The target is a Cupin type-2 domain-containing protein from Cellulomonas.

Target sequence: MLDGTDRHMFVAAQDRVALTAAVPTTVSTFDLTYQPGQFSGWHSHPGIVVAVVTSGTVERQTVTKRGRCVTEEFGVGESFTEVGPHVVRNAGDVPAVLSITRIYPTAATQGRIDEPAPACG

Starting minibinder sequence: MAKVKKLPSENAELRKYGDGYEPIVRLLADEVKDDKIIYEFEDENGNKILIEIYRVSDDEIAIVVRRNGKEVAYVVLPIKSN

Backbone model:
Amino acid sequence: MLDGTDRHMFVAAQDRVALTAAVPTTVSTFDLTYQPGQFSGWHSHPGIVVAVVTSGTVERQTVTKRGRCVTEEFGVGESFTEVGPHVVRNAGDVPAVLSITRIYPTAATQGRIDEPAPACG
Amino acid sequence: MAKVKKLPSENAELRKYGDGYEPIVRLLADEVKDDKIIYEFEDENGNKILIEIYRVSDDEIAIVVRRNGKEVAYVVLPIKSN
């Protein structure tokens, strides 16, 4: 349950994703449930994704520009962005639910781009 | 001022995603002037979803998504390409 305290803004992604409303832009939003042990597979998006954890916990792995993998855990009320290659996993023992919002150029025909897993395991 | 739009709308729909449907808004910056535009959705599970779009400056717009009254996204985008 969101309690209205952890607003994480995506202000700009100049170094990673150049997104502008000067072109037709799609905003989509949906809930996504991860059962215990489920994961998204490594992927990226053609724009910005904001995820808010509404139930349970998830781990997110990302890769730095230097190629090092970083794992972060997020619980209820916390949010994160999905820019660049990443994977989300429910390593816990209860279901996790994310509220997902995608914002991307309408000319991009896919909301998700499958990526190979990086060498960080 | 706020202009509330309900489905169906010229730029808004519920699009199939997996076993359900997802709200979609296709926006053009020129359509967002001094007014706030609010798209109202109700999905197949009864969730109420608002997508609010408004100018925050001459150069930026805000996109705010609320689900059942809770803010789940707040994104500010530039209107012009760099």

All structures and outcomes described here were predicted by computation, not measured.

## Design 1: K70E

With K70E, the modelled interface deteriorated sharply from that of the starting design, which remained the reference. Lys70, on binder strand 7, had only grazed target Met1, yet the glutamate variant could not be placed with confidence. So slight a contact does not explain the result, although a negative charge may have been unwelcome near target Asp3.

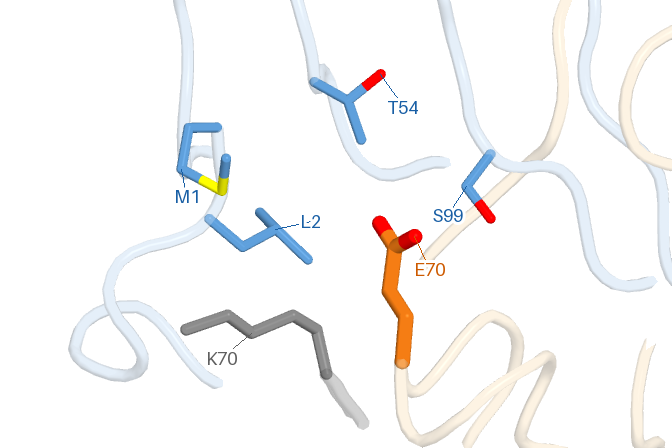
K70E, with the old side chain in gray, the new one in orange, and target Met1, Leu2, Thr54 and Ser99 in blue. Each close-up shows one of several predicted models, with close polar atoms joined by dashes; the text goes by what most predictions agree on, which may be fewer bonds.

## Design 2: A73P

A73P caused a large deterioration in the modelled interface and was dropped. Ala73 had rested against target Val50 and Thr101, and the proline variant had no reliable pose. Proline lacks a backbone amide hydrogen and restricts the chain's geometry, so it probably distorted binder strand 7 where it met the target.

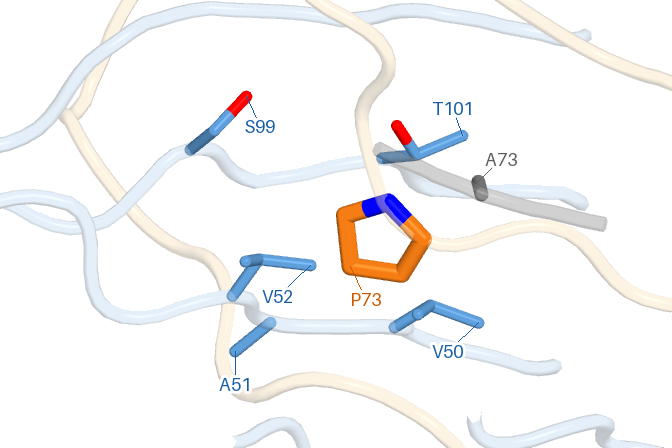
A73P beside target Val50, Val52, Ser99 and Thr101.

## Design 3: L77F

L77F made the modelled interface much worse, leaving the reference unchanged. Leu77, further along strand 7, had nestled against target Leu19 and Ala21. Phenylalanine is also hydrophobic, but no convincing complex emerged, which suggests that its larger, rigid ring did not fit the space.

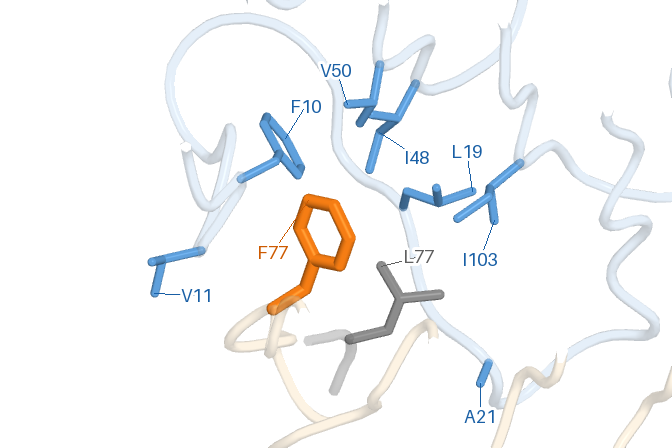
L77F among target Phe10, Leu19, Ala21, Ile48 and Ile103.

## Design 4: Y21D+Y74R

Under Y21D+Y74R the modelled interface deteriorated severely, and the pair was set aside. Tyr21, on binder strand 3, had made no consistent target contact, while Tyr74 on strand 7 had lain against target Arg7. With both aromatic rings replaced by charged groups, the binder's placement became uncertain. This design alone could not show which change was responsible.

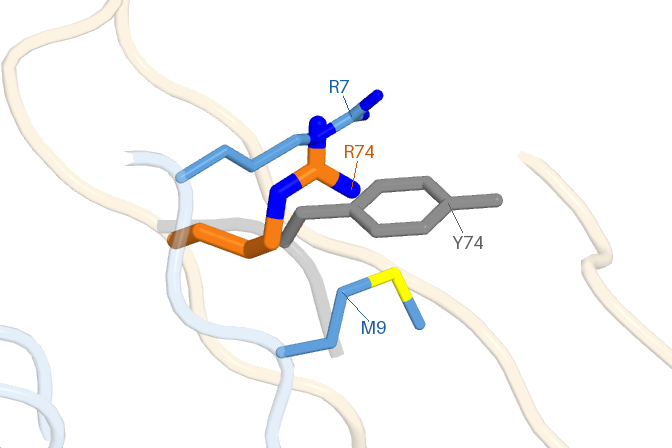
Y74R next to target Arg7 and Met9.

## Design 5: L27F+Y74R

L27F+Y74R improved the modelled interface and became the reference. On binder strand 3, Phe27 kept the leucine's backbone hydrogen bond and packing with target Thr25, and also reached target Val27. Arg74 gave up the tyrosine's contact with target Arg7 and only brushed Met9 and Phe10. Elsewhere, binder Arg15 lost its hydrogen bond to target Tyr104, and binder Ile61 its contact with target Ala21.

Wider hydrophobic coverage by the ring is a plausible source of the gain, but neither change was tested alone. Since Arg74 was accommodated here, suspicion for design 4 shifted toward Y21D.

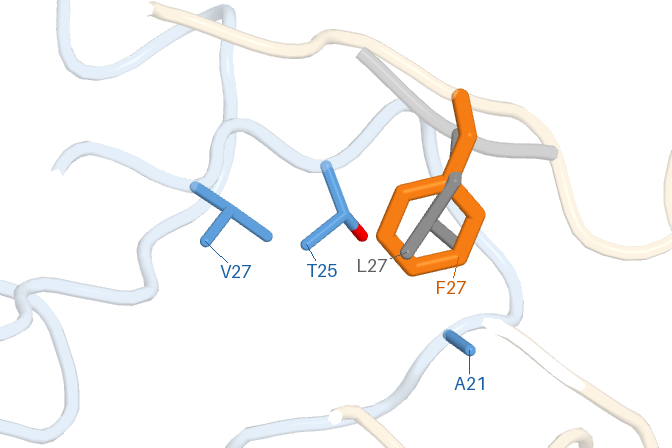
L27F with target Ala21, Thr25 and Val27.

## Design 6: A29R

Adding A29R to the new reference made the modelled interface deteriorate greatly, so it was not kept. Ala29, in the binder loop after strand 3, had sat against target Ala21. Arginine left no dependable pose, perhaps because a long, charged side chain could not occupy a spot suited to a methyl group.

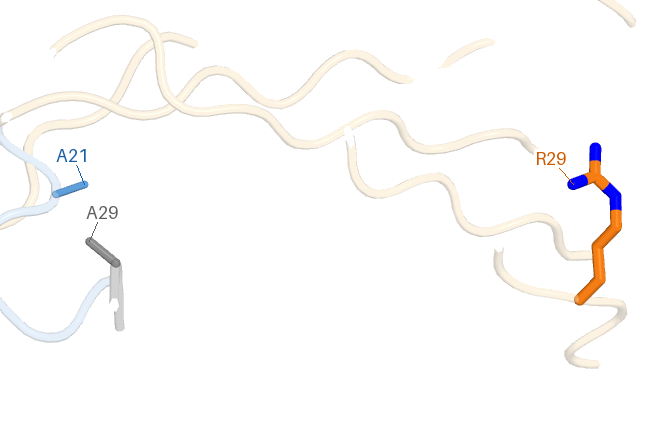
A29R beside target Ala21.

## Design 7: F27Y+L77M

The modelled interface deteriorated steeply with F27Y+L77M, and the reference stood. Binder Phe27 had covered target Thr25 and Val27, and binder Leu77 had met target Leu19 and Ala21, but the variant could not be positioned reliably. The tyrosine hydroxyl may have been hard to bury, or flexible methionine may have filled the leucine's space poorly. The two effects could not be separated.

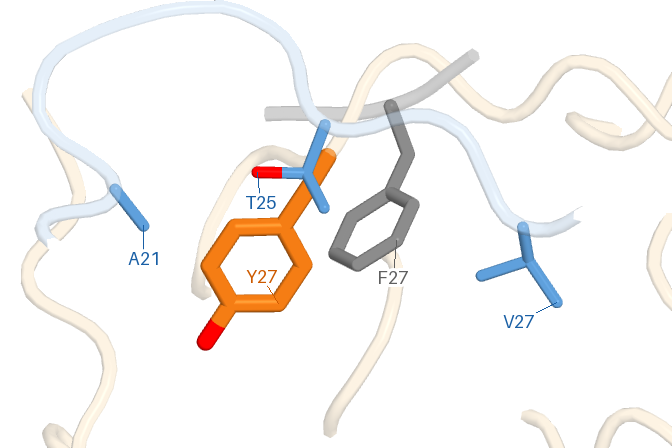
F27Y alongside target Ala21, Thr25 and Val27.

## Design 8: F27H+R67M

F27H+R67M was discarded after a major deterioration of the modelled interface. Histidine put a smaller, more polar ring where Phe27 had touched target Thr25 and Val27. Methionine removed the charge that let Arg67, on binder strand 6, form a salt bridge with target Asp31. Either loss, or both, could account for the lack of a trustworthy pose.

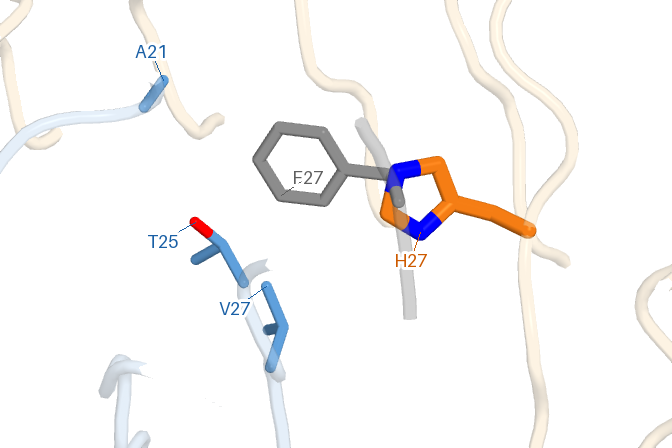
F27H near target Ala21, Thr25 and Val27.

## Design 9: L77H

With L77H the modelled interface deteriorated substantially, and leucine was retained. His77 still touched target Leu19 but exchanged Ala21 for Ile48, and binder Asp30 came against target Ala21. Binder Pro78 lost its packing against target Thr20 and its backbone hydrogen bond with Ala21, while binder Ile79 lost its backbone bond with target Ala22.

The ring seems to have pulled the neighbouring backbone out of alignment. Together with L77F, this suggested that the site preferred leucine's branched aliphatic shape to a flat ring, polar or not.

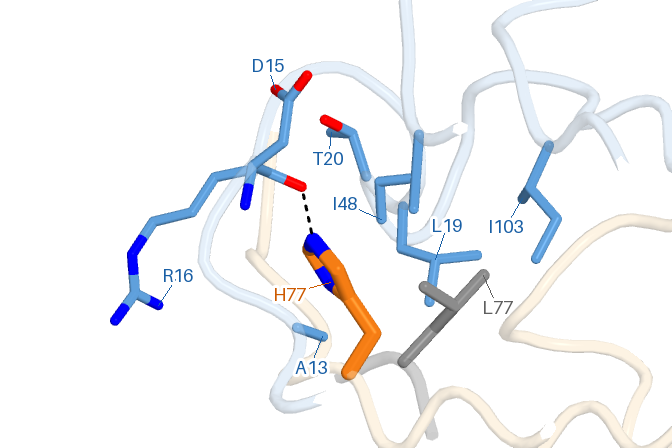
L77H among target Arg16, Leu19, Thr20, Ile48 and Ile103.

## Design 10: V75I

V75I brought an improvement in the modelled interface and was carried forward with L27F+Y74R. On strand 7, Val75 had contacted target Ile48 and Ile103, whereas Ile75 contacted target Val50 and Ile103. Binder Lys70 also picked up a contact with target Asp3. Isoleucine keeps the beta branching that suits a strand and adds one carbon, which probably filled this hydrophobic patch more completely.

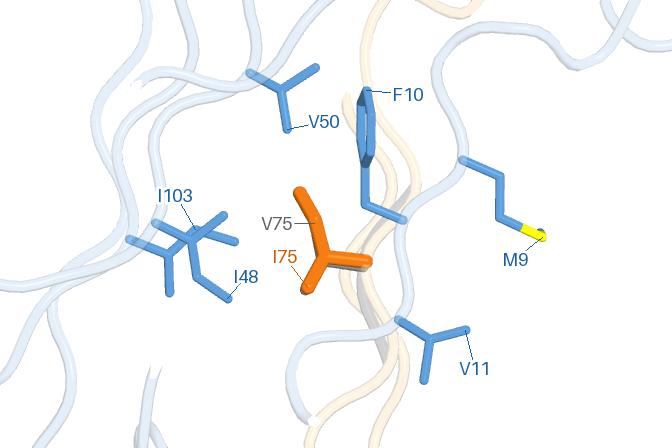
V75I with target Phe10, Ile48, Val50 and Ile103.

## Design 11: E22P

E22P led to a pronounced deterioration of the modelled interface and went no further. Glu22, on binder strand 3, had hydrogen-bonded to target Ser28 and lain against Ser28 and Phe30. No confident arrangement was found with proline, which removed the polar side chain and may also have bent the strand that paired with the target's backbone.

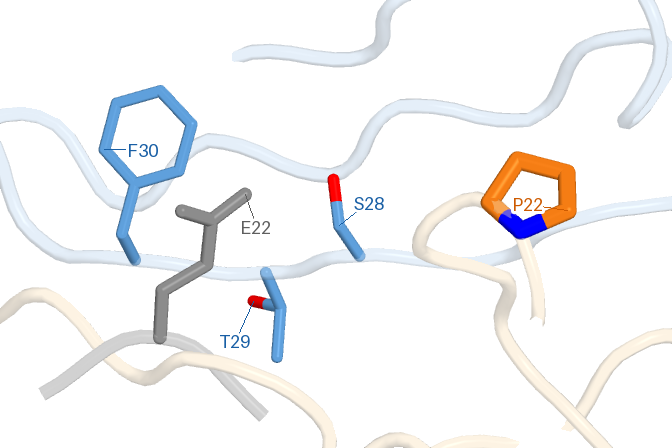
E22P beside target Ser28, Thr29 and Phe30.

## Design 12: L28I

L28I left the modelled interface about level with the reference, so it was not adopted. In the binder loop, Ile28 kept the leucine's contact with target Pro24 and added Ala22. Binder Phe27 and Ala29 both reached target Leu19, and Ala29 gained a backbone hydrogen bond with target Ala21. In return, binder Ile51, Lys70 and Pro78 lost their packing against target Val27, Asp3 and Thr20, respectively. The gains and losses apparently balanced.

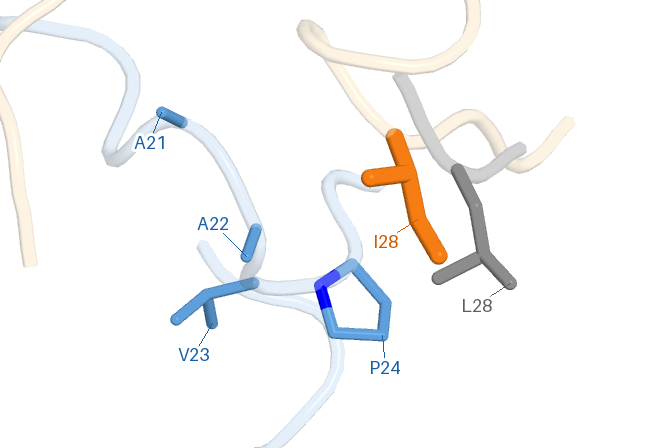
L28I next to target Ala21, Ala22, Val23 and Pro24.

## Design 13: E71V

After E71V the modelled interface was essentially no better or worse, and the reference stayed. Glu71, on strand 7, had leaned on target Leu2, while Val71 instead made a hydrogen bond through its backbone to target Thr5. Binder Phe27 gained contact with target Leu19, and binder Leu28 with target Ala22 and Val23. However, binder Lys70 parted from target Asp3, and binder Pro78 from target Thr20 and its backbone partner Ala21. The glutamate's charge therefore appeared dispensable.

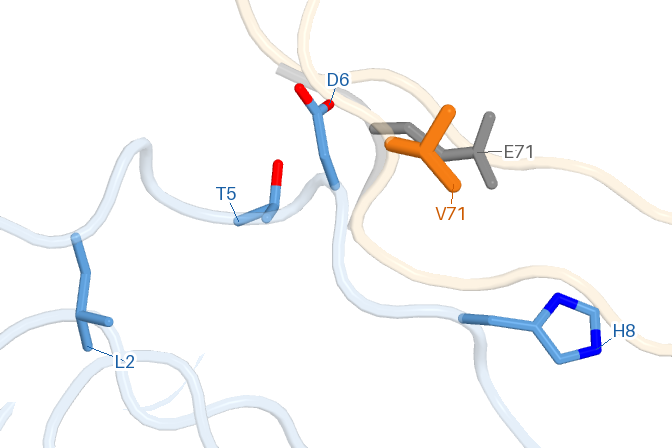
E71V near target Leu2, Thr5, Asp6 and His8.

## Design 14: A29N+I79T

A29N+I79T made the modelled interface deteriorate heavily, and neither change was kept. Both binder loop residues had held the same target loop, Ala29 by touching Ala21 and Ile79 through a backbone hydrogen bond with Ala22. The more polar variant had no well-defined pose. Crowding at position 29 would agree with A29R, but a contribution from Thr79 could not be excluded.

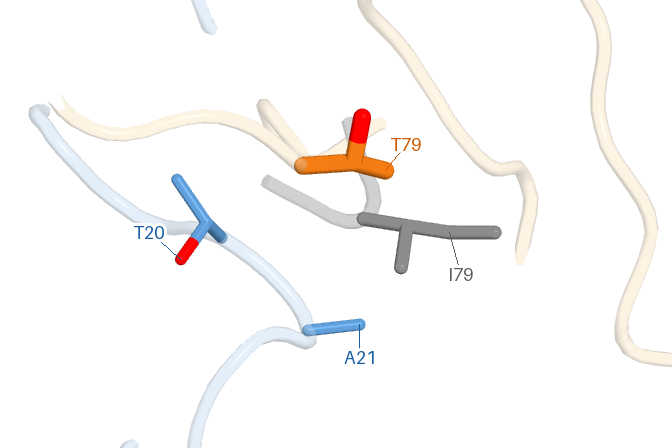
I79T beside target Thr20 and Ala21.

## Design 15: P23A

The modelled interface improved with P23A, which joined the reference. Ala23, on binder strand 3, preserved the backbone hydrogen bond with target Thr29 but lost the proline's packing against that residue. Binder Lys70 also lost its contact with target Asp3, so the contacts did not explain the gain. Removing the proline ring may have let the strand adopt a more regular shape for pairing.

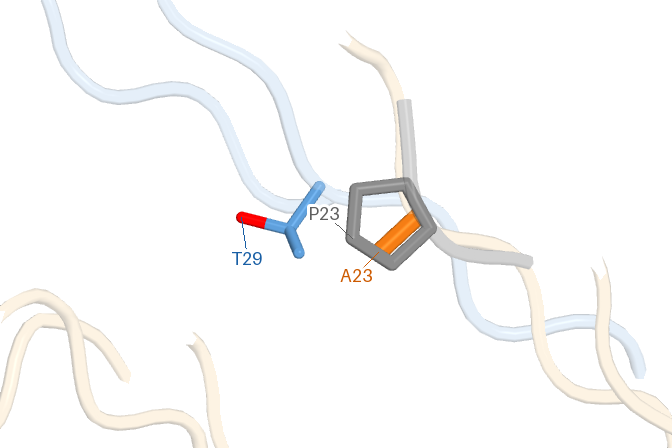
P23A with target Thr29.

## Design 16: D30R

D30R produced a large deterioration in the modelled interface and was not retained. Neither aspartate nor arginine at this binder loop position made a lasting target contact, yet the binder shifted on the target. Its Phe27 gained target Leu19, while its Ile75, Leu77 and Pro78 lost their packing against target Ile48, Ala21 and Thr20, respectively. The charge reversal presumably acted indirectly, through loop shape or longer-range electrostatics.

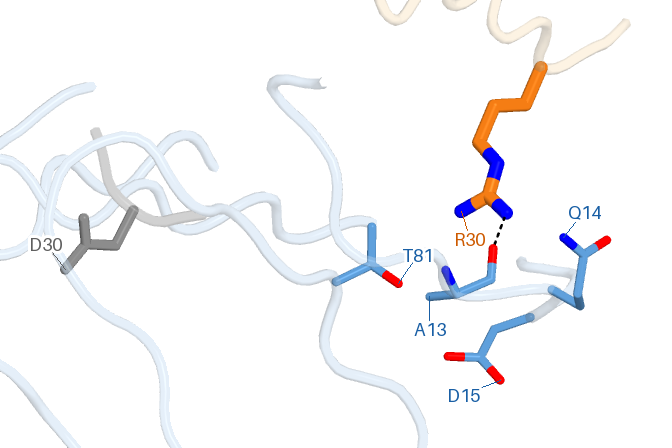
D30R with target Ala13, Gln14, Asp15 and Thr81.

## The final design

The best design overall was design 15, carrying P23A+L27F+Y74R+V75I. Its modelled interface was greatly improved over the start and was predicted with confidence.

Final sequence: MAKVKKLPSENAELRKYGDGYEAIVRFLADEVKDDKIIYEFEDENGNKILIEIYRVSDDEIAIVVRRNGKEVARIVLPIKSN

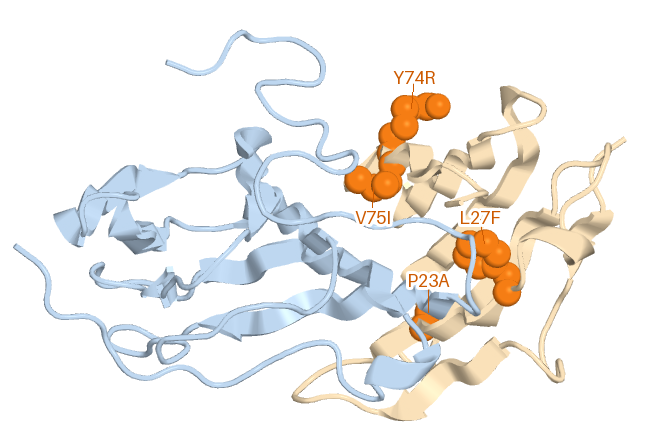
The whole final complex, with the target in pale blue, the binder in pale orange and the side chains changed by P23A+L27F+Y74R+V75I as orange spheres.

## What this target wants from a binder

The predictions favored backbone pairing at two places. Binder Ala23, Val25 and Phe27 ran along the target strand at Thr29, Val27 and Thr25, while binder Pro78 and Ile79 held the target loop at Ala21 and Ala22. Alanine was preferred to proline at position 23.

Around these bonds, they favored closely sized nonpolar side chains on the binder: isoleucine at 75 against target Ile48, Val50 and Ile103, leucine at 77 against target Leu19 and Ala21, and small alanines at 29 and 73. Phenylalanine at 27 covered target Thr25 and Val27, though that position was only ever changed alongside another. Binder Ile51, Ile63 and Val65 added packing on the same target strand. The final polar side-chain links ran from binder Glu22 to target Ser28 and from binder Arg67 to target Asp31. Binder positions 28 and 71 tolerated the substitutions tried.

The predictions disfavored proline in the contacting binder strands, rings at 77, a long charged residue at 29, and charge reversals at 30 and 70, even though those two residues had little or no contact with the target. More polar rings at 27 also fared badly, but only in paired changes, so that warning is less certain.